# Covering a helix and a strand on a HicB family antitoxin

The binder covers a patch of the target made of a helix, the strand beside it and the adjoining loops. The helix presents hydrophobic side chains among glutamates, while the strand offers small residues and accessible backbone. The target is a HicB family antitoxin of a type II toxin-antitoxin system, from a Candidatus Aenigmatarchaeota archaeon, and the design is a 94-residue minibinder.

Target sequence: MIMQLTAIFKEEKEGGYSAYCSELGVASQGETVEEAKKNLIEACELYIESAKELGMIKDIKEELSTNSVLNGVISVSV

Starting binder: SYYDLILIIGGKEYLFTKDKKKAEVEYNGKKYTILYKQRKNSIILLGKSEDGKEMKIVISNYPKYSKEEIAQMFKDGFADFIDPSDLDIFVKLQ

In silico complex, binder last:
């Protein structure tokens, strides 16, 4: 089963990228966006597998549907 | 002996390997189940106490970090459950 999760990427000042999945609270990093993304996917899959094994997640679909994420753009004064 | 991670909790030693992923831990009269797993670029340490409290430590791109940094990240994740003075962590990761 394939599920879509949110990934937010930041370019780090010292170089490289960080990535964060808010639905699962999992972070990663890499020298490129592609590396950070690959690392984030692996870490998220490991967390889901491990959390199911320990009984911390019963139904991944139901858990993620209550944590839906919306993205928007806002205007602020600076 | 061979290990990826050793936890010493209240003077008791718990080894984790690729094949020994789970440990039942007793500390100050409370029981915990601790699960360790490793992938190419990720490690995880999950814990669940008998009263249902949960601990999660996921380290992505762990080869970027020193073993001392990884051990400290694990120690920080235990801080609400185990007094830091009663916890030693040894990371080898092979």
């Amino acid at each position: 089963m394939i599920m879509q999760l949110t990934a937010i990427f930041k370019e780090e000042k010292e170089g490289g990228y960080s990535a964060y999945c808010s639905e699962l609270g999992v972070a990663s990093q890499g020298e490129t966006v592609e590396e950070a993304k690959k690392n984030l996917i692996e870490a998220c899959e490991l967390y889901i597998e491990s959390a199911k094994e320990l009984g911390m997640i019963k139904d991944i679909k139901e858990e993620l549907s209550t944590n839906s994420v919306l993205n928007g753009v806002i205007s602020v004064s600076v | 002996s061979y290990y990826d991670l050793i936890l010493i909790i209240g003077g008791k030693e718990y080894l984790f390997t690729k094949d020994k992923k789970k440990a039942e831990v007793e500390y100050n009269g409370k029981k915990y189940t601790i699960l360790y797993k490793q992938r190419k670029n990720s490690i995880i340490l999950l814990g669940k106490s008998e009263d249902g409290k949960e601990m999660k430590i996921v380290i992505s791109n762990y080869p970027k970090y020193s073993k001392e940094e990884i051990a400290q990240m694990f120690k920080d994740g235990f801080a609400d459950f185990i007094d830091p003075s009663d916890l030693d962590i040894f990371v080898k990761l092979q």

All structures and effects here are computed rather than measured, and real binding may differ. Every substitution is in the binder. Each mutant is built on and compared with the baseline, the best design so far.

## Mutant 1: I44M + K56Q + Y65R

Binder I44 rests on target L46, Y47 and S50. Binder K56 lies against target Y47 and hydrogen-bonds to the backbone of L24 and G25, while binder Y65 touches target Q29.

Predicted affinity falls. Q56 keeps the lysine's contacts and R65 hydrogen-bonds to target Q29, but M44 loses target Y47. Binder S60 also loses its hydrogen bonds to target Q29 and N39, which may outweigh the new bond.

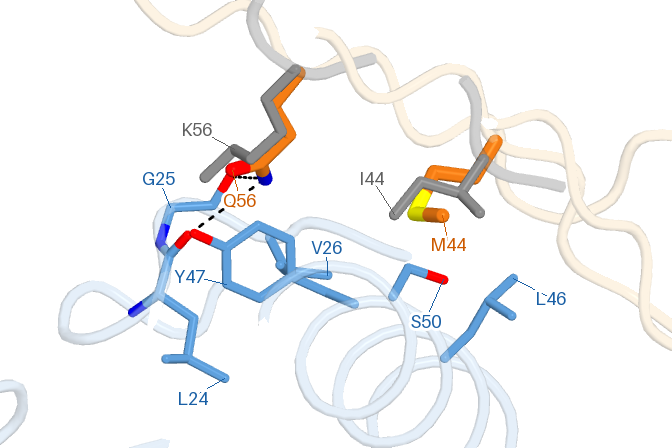
K56Q and I44M near target L24, G25, L46 and Y47, with old side chains gray, new ones orange and target residues blue. Here and below, any dashes link polar atoms that lie close in one sampled model; the discussion ignores those that don't recur across predictions.

## Mutant 2: K22Y + I44V + E54M + S60K

Binder K22 grazes target E53, I44 sits on the target helix, and E54 touches target M56. Binder S60 lies against target S28 and hydrogen-bonds to Q29 and N39.

Computed binding goes down sharply, and no reliable complex emerges. A lysine may be too long for the serine's site, but the cause cannot be isolated.

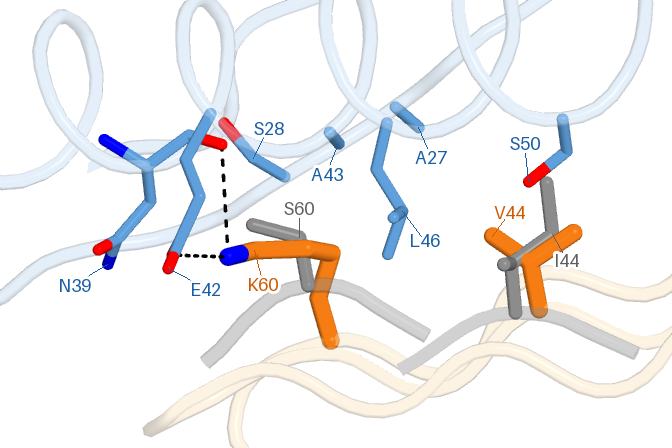
S60K and I44V with target S28, N39, L46 and S50.

## Mutant 3: I44V + G77A

Binder I44 contacts target L46, Y47 and S50. G77, in the binder's helix, has no lasting target contact.

The pair is predicted to be beneficial and becomes the baseline. V44 keeps target L46 and Y47 but releases S50, and binder V58 gains target V26. The smaller side chain may let the sheet settle, or alanine may stabilize the binder's helix. Evidently I44V is tolerable in this context, unlike the combination in mutant 2.

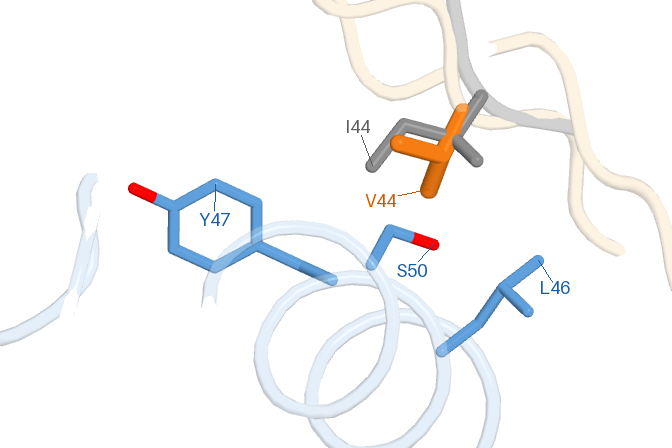
I44V beside target L46, Y47 and S50.

## Mutant 4: K48R + V58L + N61W + K64D

Binder K48 touches target L54 and hydrogen-bonds to the backbone of G55. Binder V58 rests on target V26 and Y47. Binder N61 touches target Q29, which K64 only brushes.

This is expected to be a much weaker binder, with no dependable placement on the target. Three side chains grow at once, so crowding is plausible.

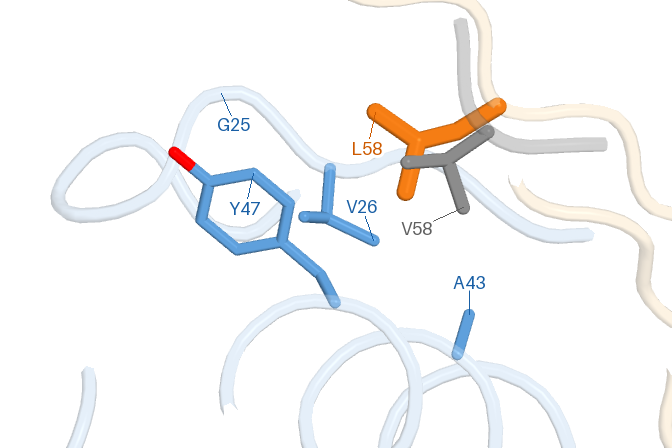
V58L among target G25, V26, A43 and Y47.

## Mutant 5: K37N + I43K + G47A

Binder K37 touches target L46 and forms salt bridges with E49 and E53. Binder I43 grazes target L46, and G47 grazes target L54 and M56.

Predicted affinity rises, and all three substitutions carry forward. N37 gives up the salt bridges, keeps target L46 and hydrogen-bonds to S50. K43 and A47 stay marginal; binder V58 gains target A43 while V44 loses target Y47. A short polar side chain may suit this spot, since exposed salt bridges often contribute little, though replacing glycine could also steady the strand.

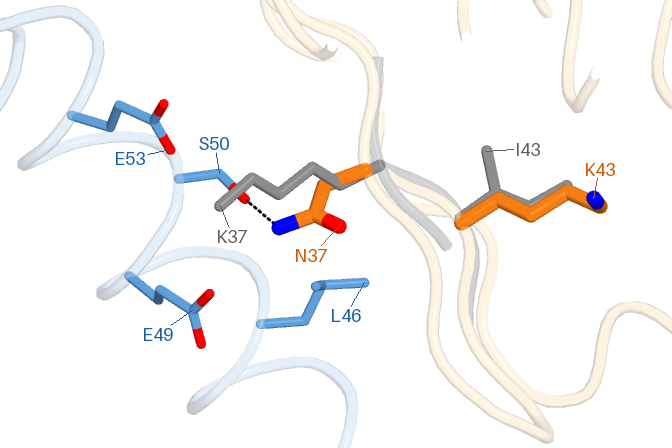
K37N and I43K with target L46, E49, S50 and E53.

## Mutant 6: T33S + Y36F + S60V + F78M

Binder T33 touches target L54, while Y36 and F78 make no steady target contact. Binder S60 meets target S28 and hydrogen-bonds to Q29 and N39.

Computed binding goes up, making this the baseline. V60 keeps the backbone hydrogen bond to target Q29 and fits against S28, Q29 and N39. Binder Y62 now lies along target Q29, G30 and E31, and S33 retains target L54. Binder K48 and N61 lose their packing on target L54 and Q29, respectively. Valine favors strands and may improve the fit here, although it is not tested alone.

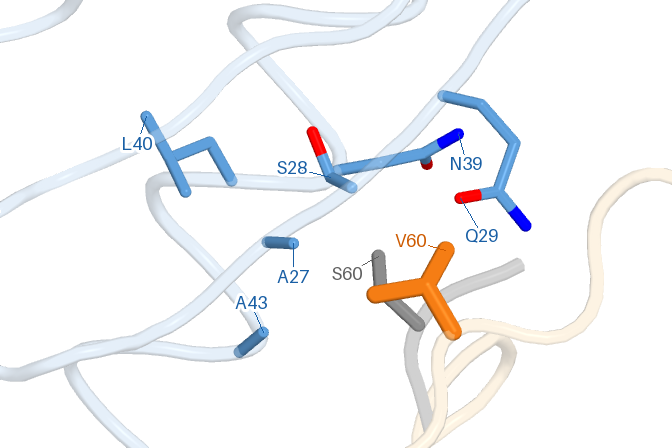
S60V with target S28, Q29 and N39.

## Mutant 7: K21P + E54L + P63M

Binder E54 contacts target M56. Binder K21 and P63 only skim target E53 and Q29, respectively.

The combination is predicted to be strongly deleterious. L54 of the binder touches target M56 and D59, P21 stays marginal and M63 has no steady contact. Binder K48 gains a salt bridge to target D59, but the hydrogen bonds from binder K48 to target G55 and binder K56 to target G25 disappear. Moving prolines may reshape the loops and shift the binder.

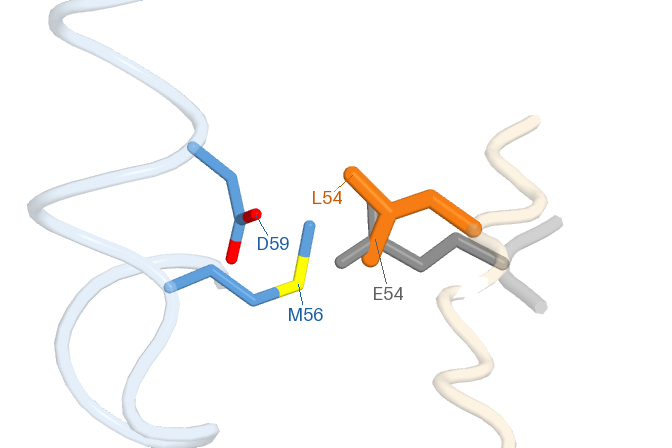
E54L beside target M56 and D59.

## Mutant 8: L46M + A47I

Binder L46 nestles among target Y47, S50, A51, L54 and M56. Binder A47 brushes the last two.

A weaker binder is expected. M46 loses target L54, and I47 remains peripheral. Binder K48 switches its hydrogen bond from target G55 to L54, and binder K56 loses its bonds to target L24 and G25. Leucine's shape probably matters as well as its hydrophobicity.

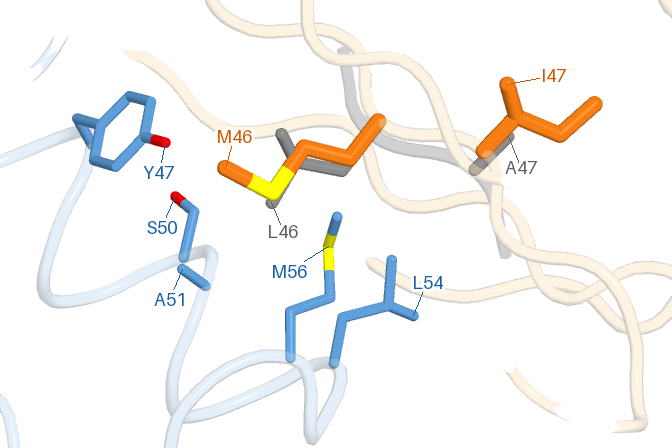
L46M and A47I with target Y47, A51, L54 and M56.

## Mutant 9: L35I + S42D + E54H

Binder L35 rests on target S50, E53 and L54, and binder E54 on target M56. Binder S42 touches target A43 and hydrogen-bonds to E42 through both backbone and side chain.

Predicted affinity falls steeply. I35 and H54 keep their predecessors' contacts, but D42 loses the hydrogen bonds and puts a negative charge beside target E42. Binder N41 and R39 also let go of that glutamate, so repulsion is a likely contributor.

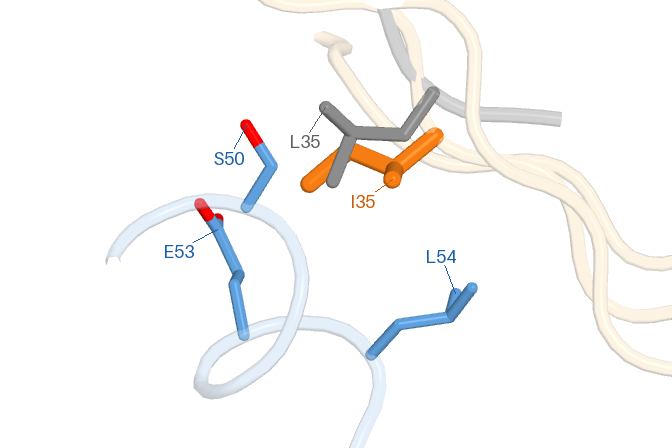
L35I against target S50, E53 and L54.

## Mutant 10: L46Y + M55F + K56L

Binder L46 occupies the hydrophobic patch around target Y47 and A51, and M55 grazes target M56. Binder K56 hydrogen-bonds to the backbone of target L24 and G25.

Computed binding goes far down, leaving no credible bound arrangement. Tyrosine may overfill the patch, and leucine's side chain cannot donate the lysine's hydrogen bonds.

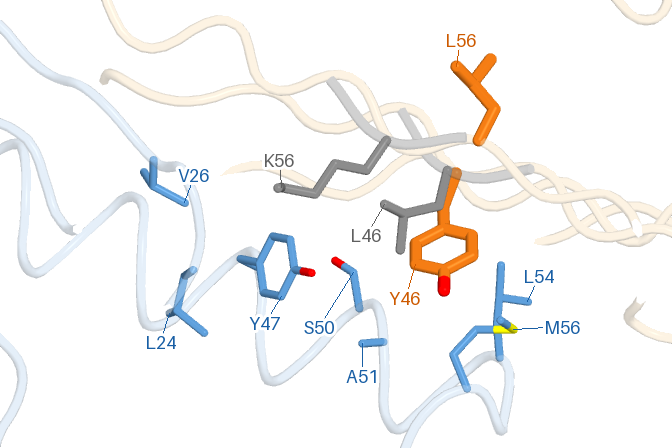
L46Y and K56L with target L24, Y47, A51 and M56.

## Mutant 11: S33D + K56P

Binder S33 touches target L54. Binder K56 runs past target Y47 to the backbone of L24 and G25.

These substitutions are predicted to be highly deleterious. D33 hardly reaches target L54, and P56 makes only faint contact with target Y47. Proline removes the side-chain donor and probably distorts the strand, while aspartate is a poor partner for leucine.

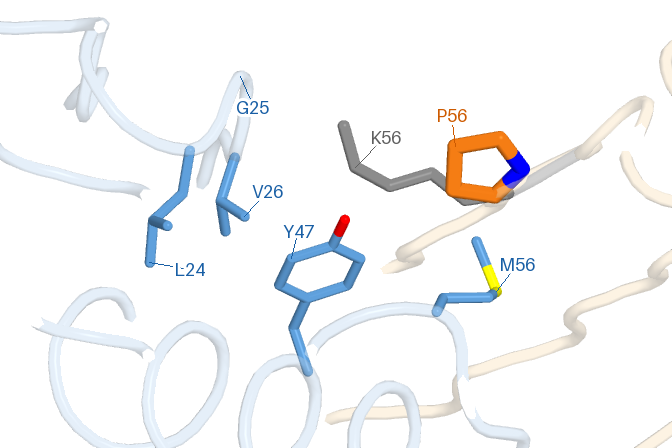
K56P near target L24, G25 and Y47.

## Mutant 12: N37R + S42V + V60N + Y62N

Binder N37 and S42 hydrogen-bond to target S50 and E42, respectively. Binder V60 and Y62 together cover target S28 through E31, each with a backbone hydrogen bond to Q29.

There is a large fall in predicted affinity. R37 restores salt bridges to target E49 and E53, but V42 only packs against target E42, A43 and L46. Binder N60 and N62 hydrogen-bond to target A27 and Q29 while covering less surface. The new polar contacts apparently cannot repay the lost packing and the lost bonds to target E42.

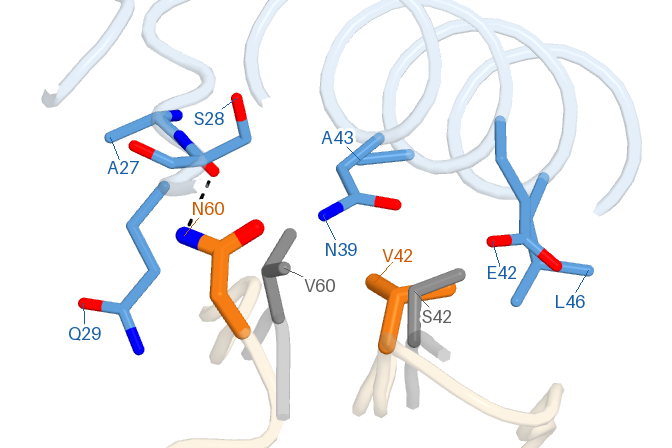
V60N and S42V with target A27, Q29, E42 and A43.

## Mutant 13: S42R + K48F

Binder S42 hydrogen-bonds to target E42. Binder K48 hydrogen-bonds to the backbone of target G55 and sits near the like-charged K58.

The result is expected to be a far weaker binder, and its position on the target is uncertain. Arginine complements glutamate in charge but may not fit the serine's space. Phenylalanine removes a possible repulsion, along with a hydrogen-bond donor.

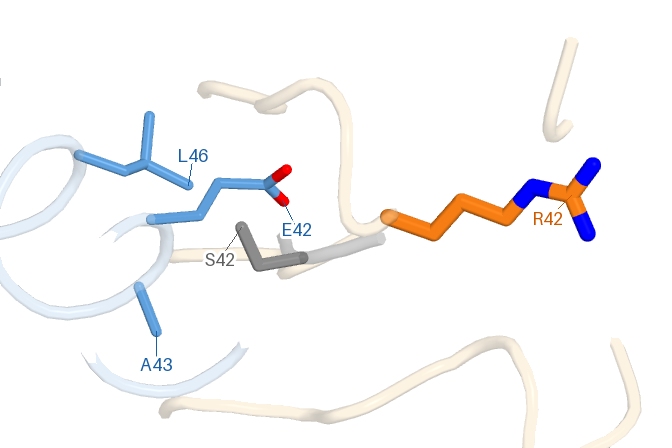
S42R, laid onto the baseline's pose, with target E42, A43 and L46.

## Mutant 14: L46F + E54F + M55Y

Binder L46 sits among target Y47, S50, A51, L54 and M56. Binder E54 touches target M56, and M55 brushes it.

Computed binding goes down markedly. F46 loses target L54, while F54 and Y55 find no new partners. The hydrogen bonds to target G55 and G25 vanish, as does the contact between binder V58 and target V26. The aromatic rings may hold the sheet away from the surface.

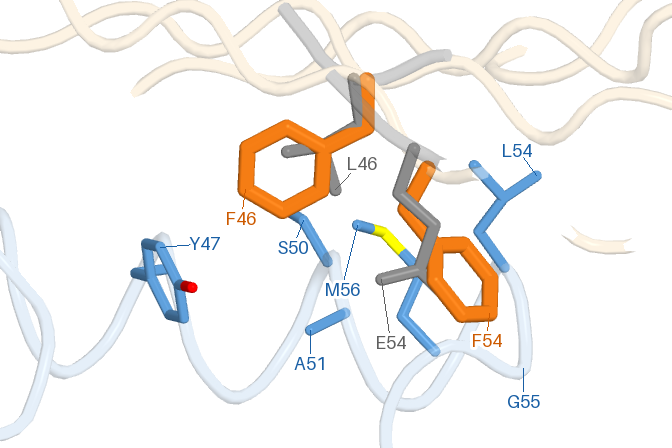
L46F and E54F with target Y47, L54, G55 and M56.

## Mutant 15: I34W + L46E + K56W + Y62S

Binder I34 skims target L54, and binder L46 fills the hydrophobic patch. Binder K56 bonds to target L24 and G25, and Y62 covers target Q29 through E31.

Predicted affinity falls greatly, and no trustworthy complex is found. Burying a glutamate is probably costly, although tryptophan bulk or the lost tyrosine ring could also be responsible.

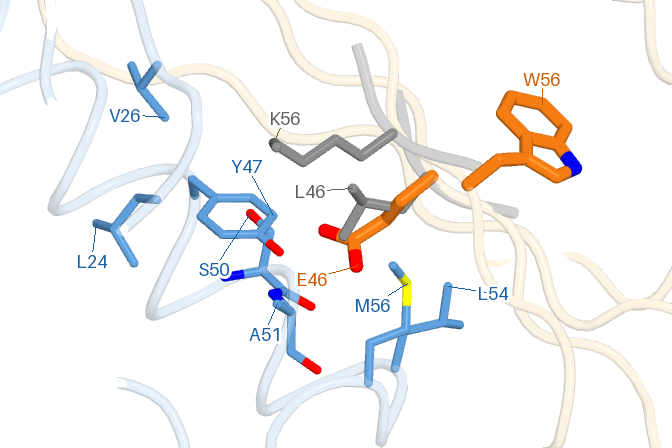
L46E and K56W, laid onto the baseline's pose, with target L24, Y47, A51 and M56.

## Mutant 16: L35V + Y65R

Binder L35 contacts target S50, E53 and L54. Binder Y65 now only grazes target Q29.

The pair is predicted to be deleterious. V35 keeps the same partners, and R65 makes no steady contact. Binder K22 and N37 gain hydrogen bonds to target E53 and E49, but binder K48 loses its bond to target G55. That bond is also lost in the mutant carrying L35I, so branching near the backbone may shift the fit. The contacts leave the cause open.

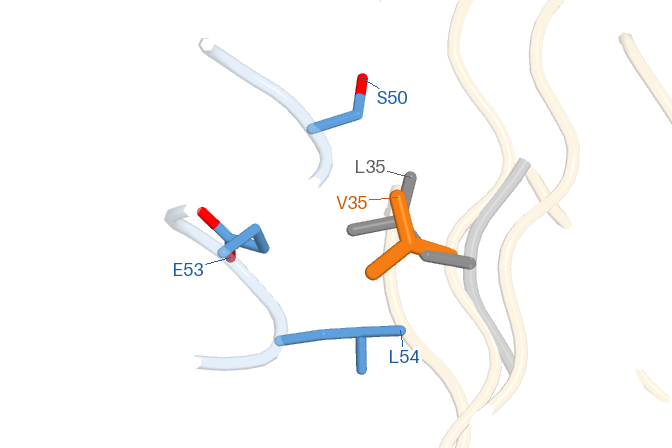
L35V against target S50, E53 and L54.

## Mutant 17: Q38M + R39E + L46V

Binder R39 lies on target E42 and L46 and forms a salt bridge with E49, while Q38 brushes target L46. Binder L46 reaches target A51 and its neighbors.

Computed binding goes down. M38 stays marginal, E39 loses the salt bridge and brings like charge near target E42, and V46 no longer reaches target A51. Both repulsion and an underfilled patch are plausible causes.

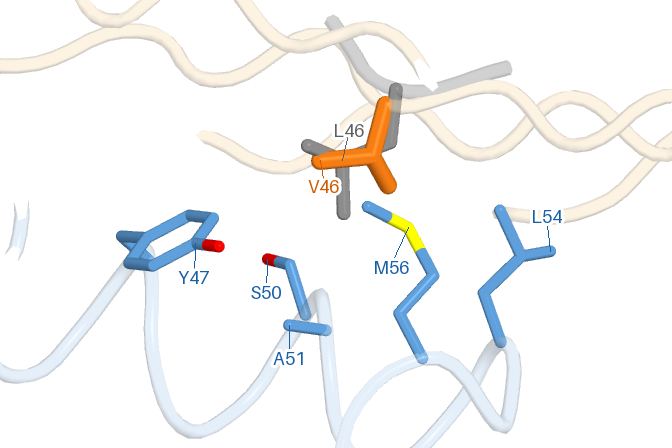
L46V with target Y47, S50, A51, L54 and M56.

## The best design

Mutant 6 is the best overall, with a confidently modelled interface and much higher predicted affinity than the start. It carries T33S + Y36F + K37N + I43K + I44V + G47A + S60V + G77A + F78M.

Final binder: SYYDLILIIGGKEYLFTKDKKKAEVEYNGKKYSILFNQRKNSKVLLAKSEDGKEMKIVIVNYPKYSKEEIAQMFKDAMADFIDPSDLDIFVKLQ

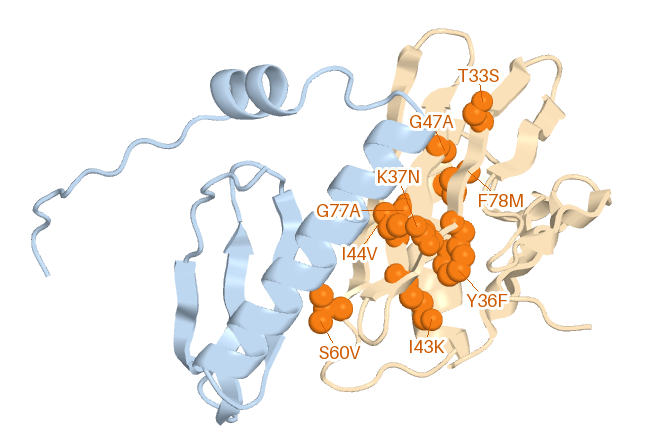
The final complex, with the target pale blue, the binder pale orange and side chains that differ from the start as orange spheres.

## What this target wants

Since substitutions come in groups, these preferences are inferences. The predictions favor compact aliphatic side chains in the center: binder L46 among target Y47, A51, L54 and M56, with binder L35, V44 and V58 nearby. At the target strand, they favor binder V60 and Y62, which combine packing with backbone hydrogen bonds to target Q29.

Around that core, they favor small polar residues, binder S42 at target E42 and binder N37 at target S50, along with binder R39 opposite target E49. The lysines at binder 48 and 56 can donate hydrogen bonds to the target's loop and strand backbone. Binder E54 is also worth keeping, since every mutant replacing it fares far worse, although its contacts do not explain why.

The predictions disfavor acidic residues facing target E42, other sizes or shapes at binder 46, proline at binder 56 and clusters of bulky substitutions. They give little support to adding salt bridges at the expense of close packing and existing hydrogen bonds.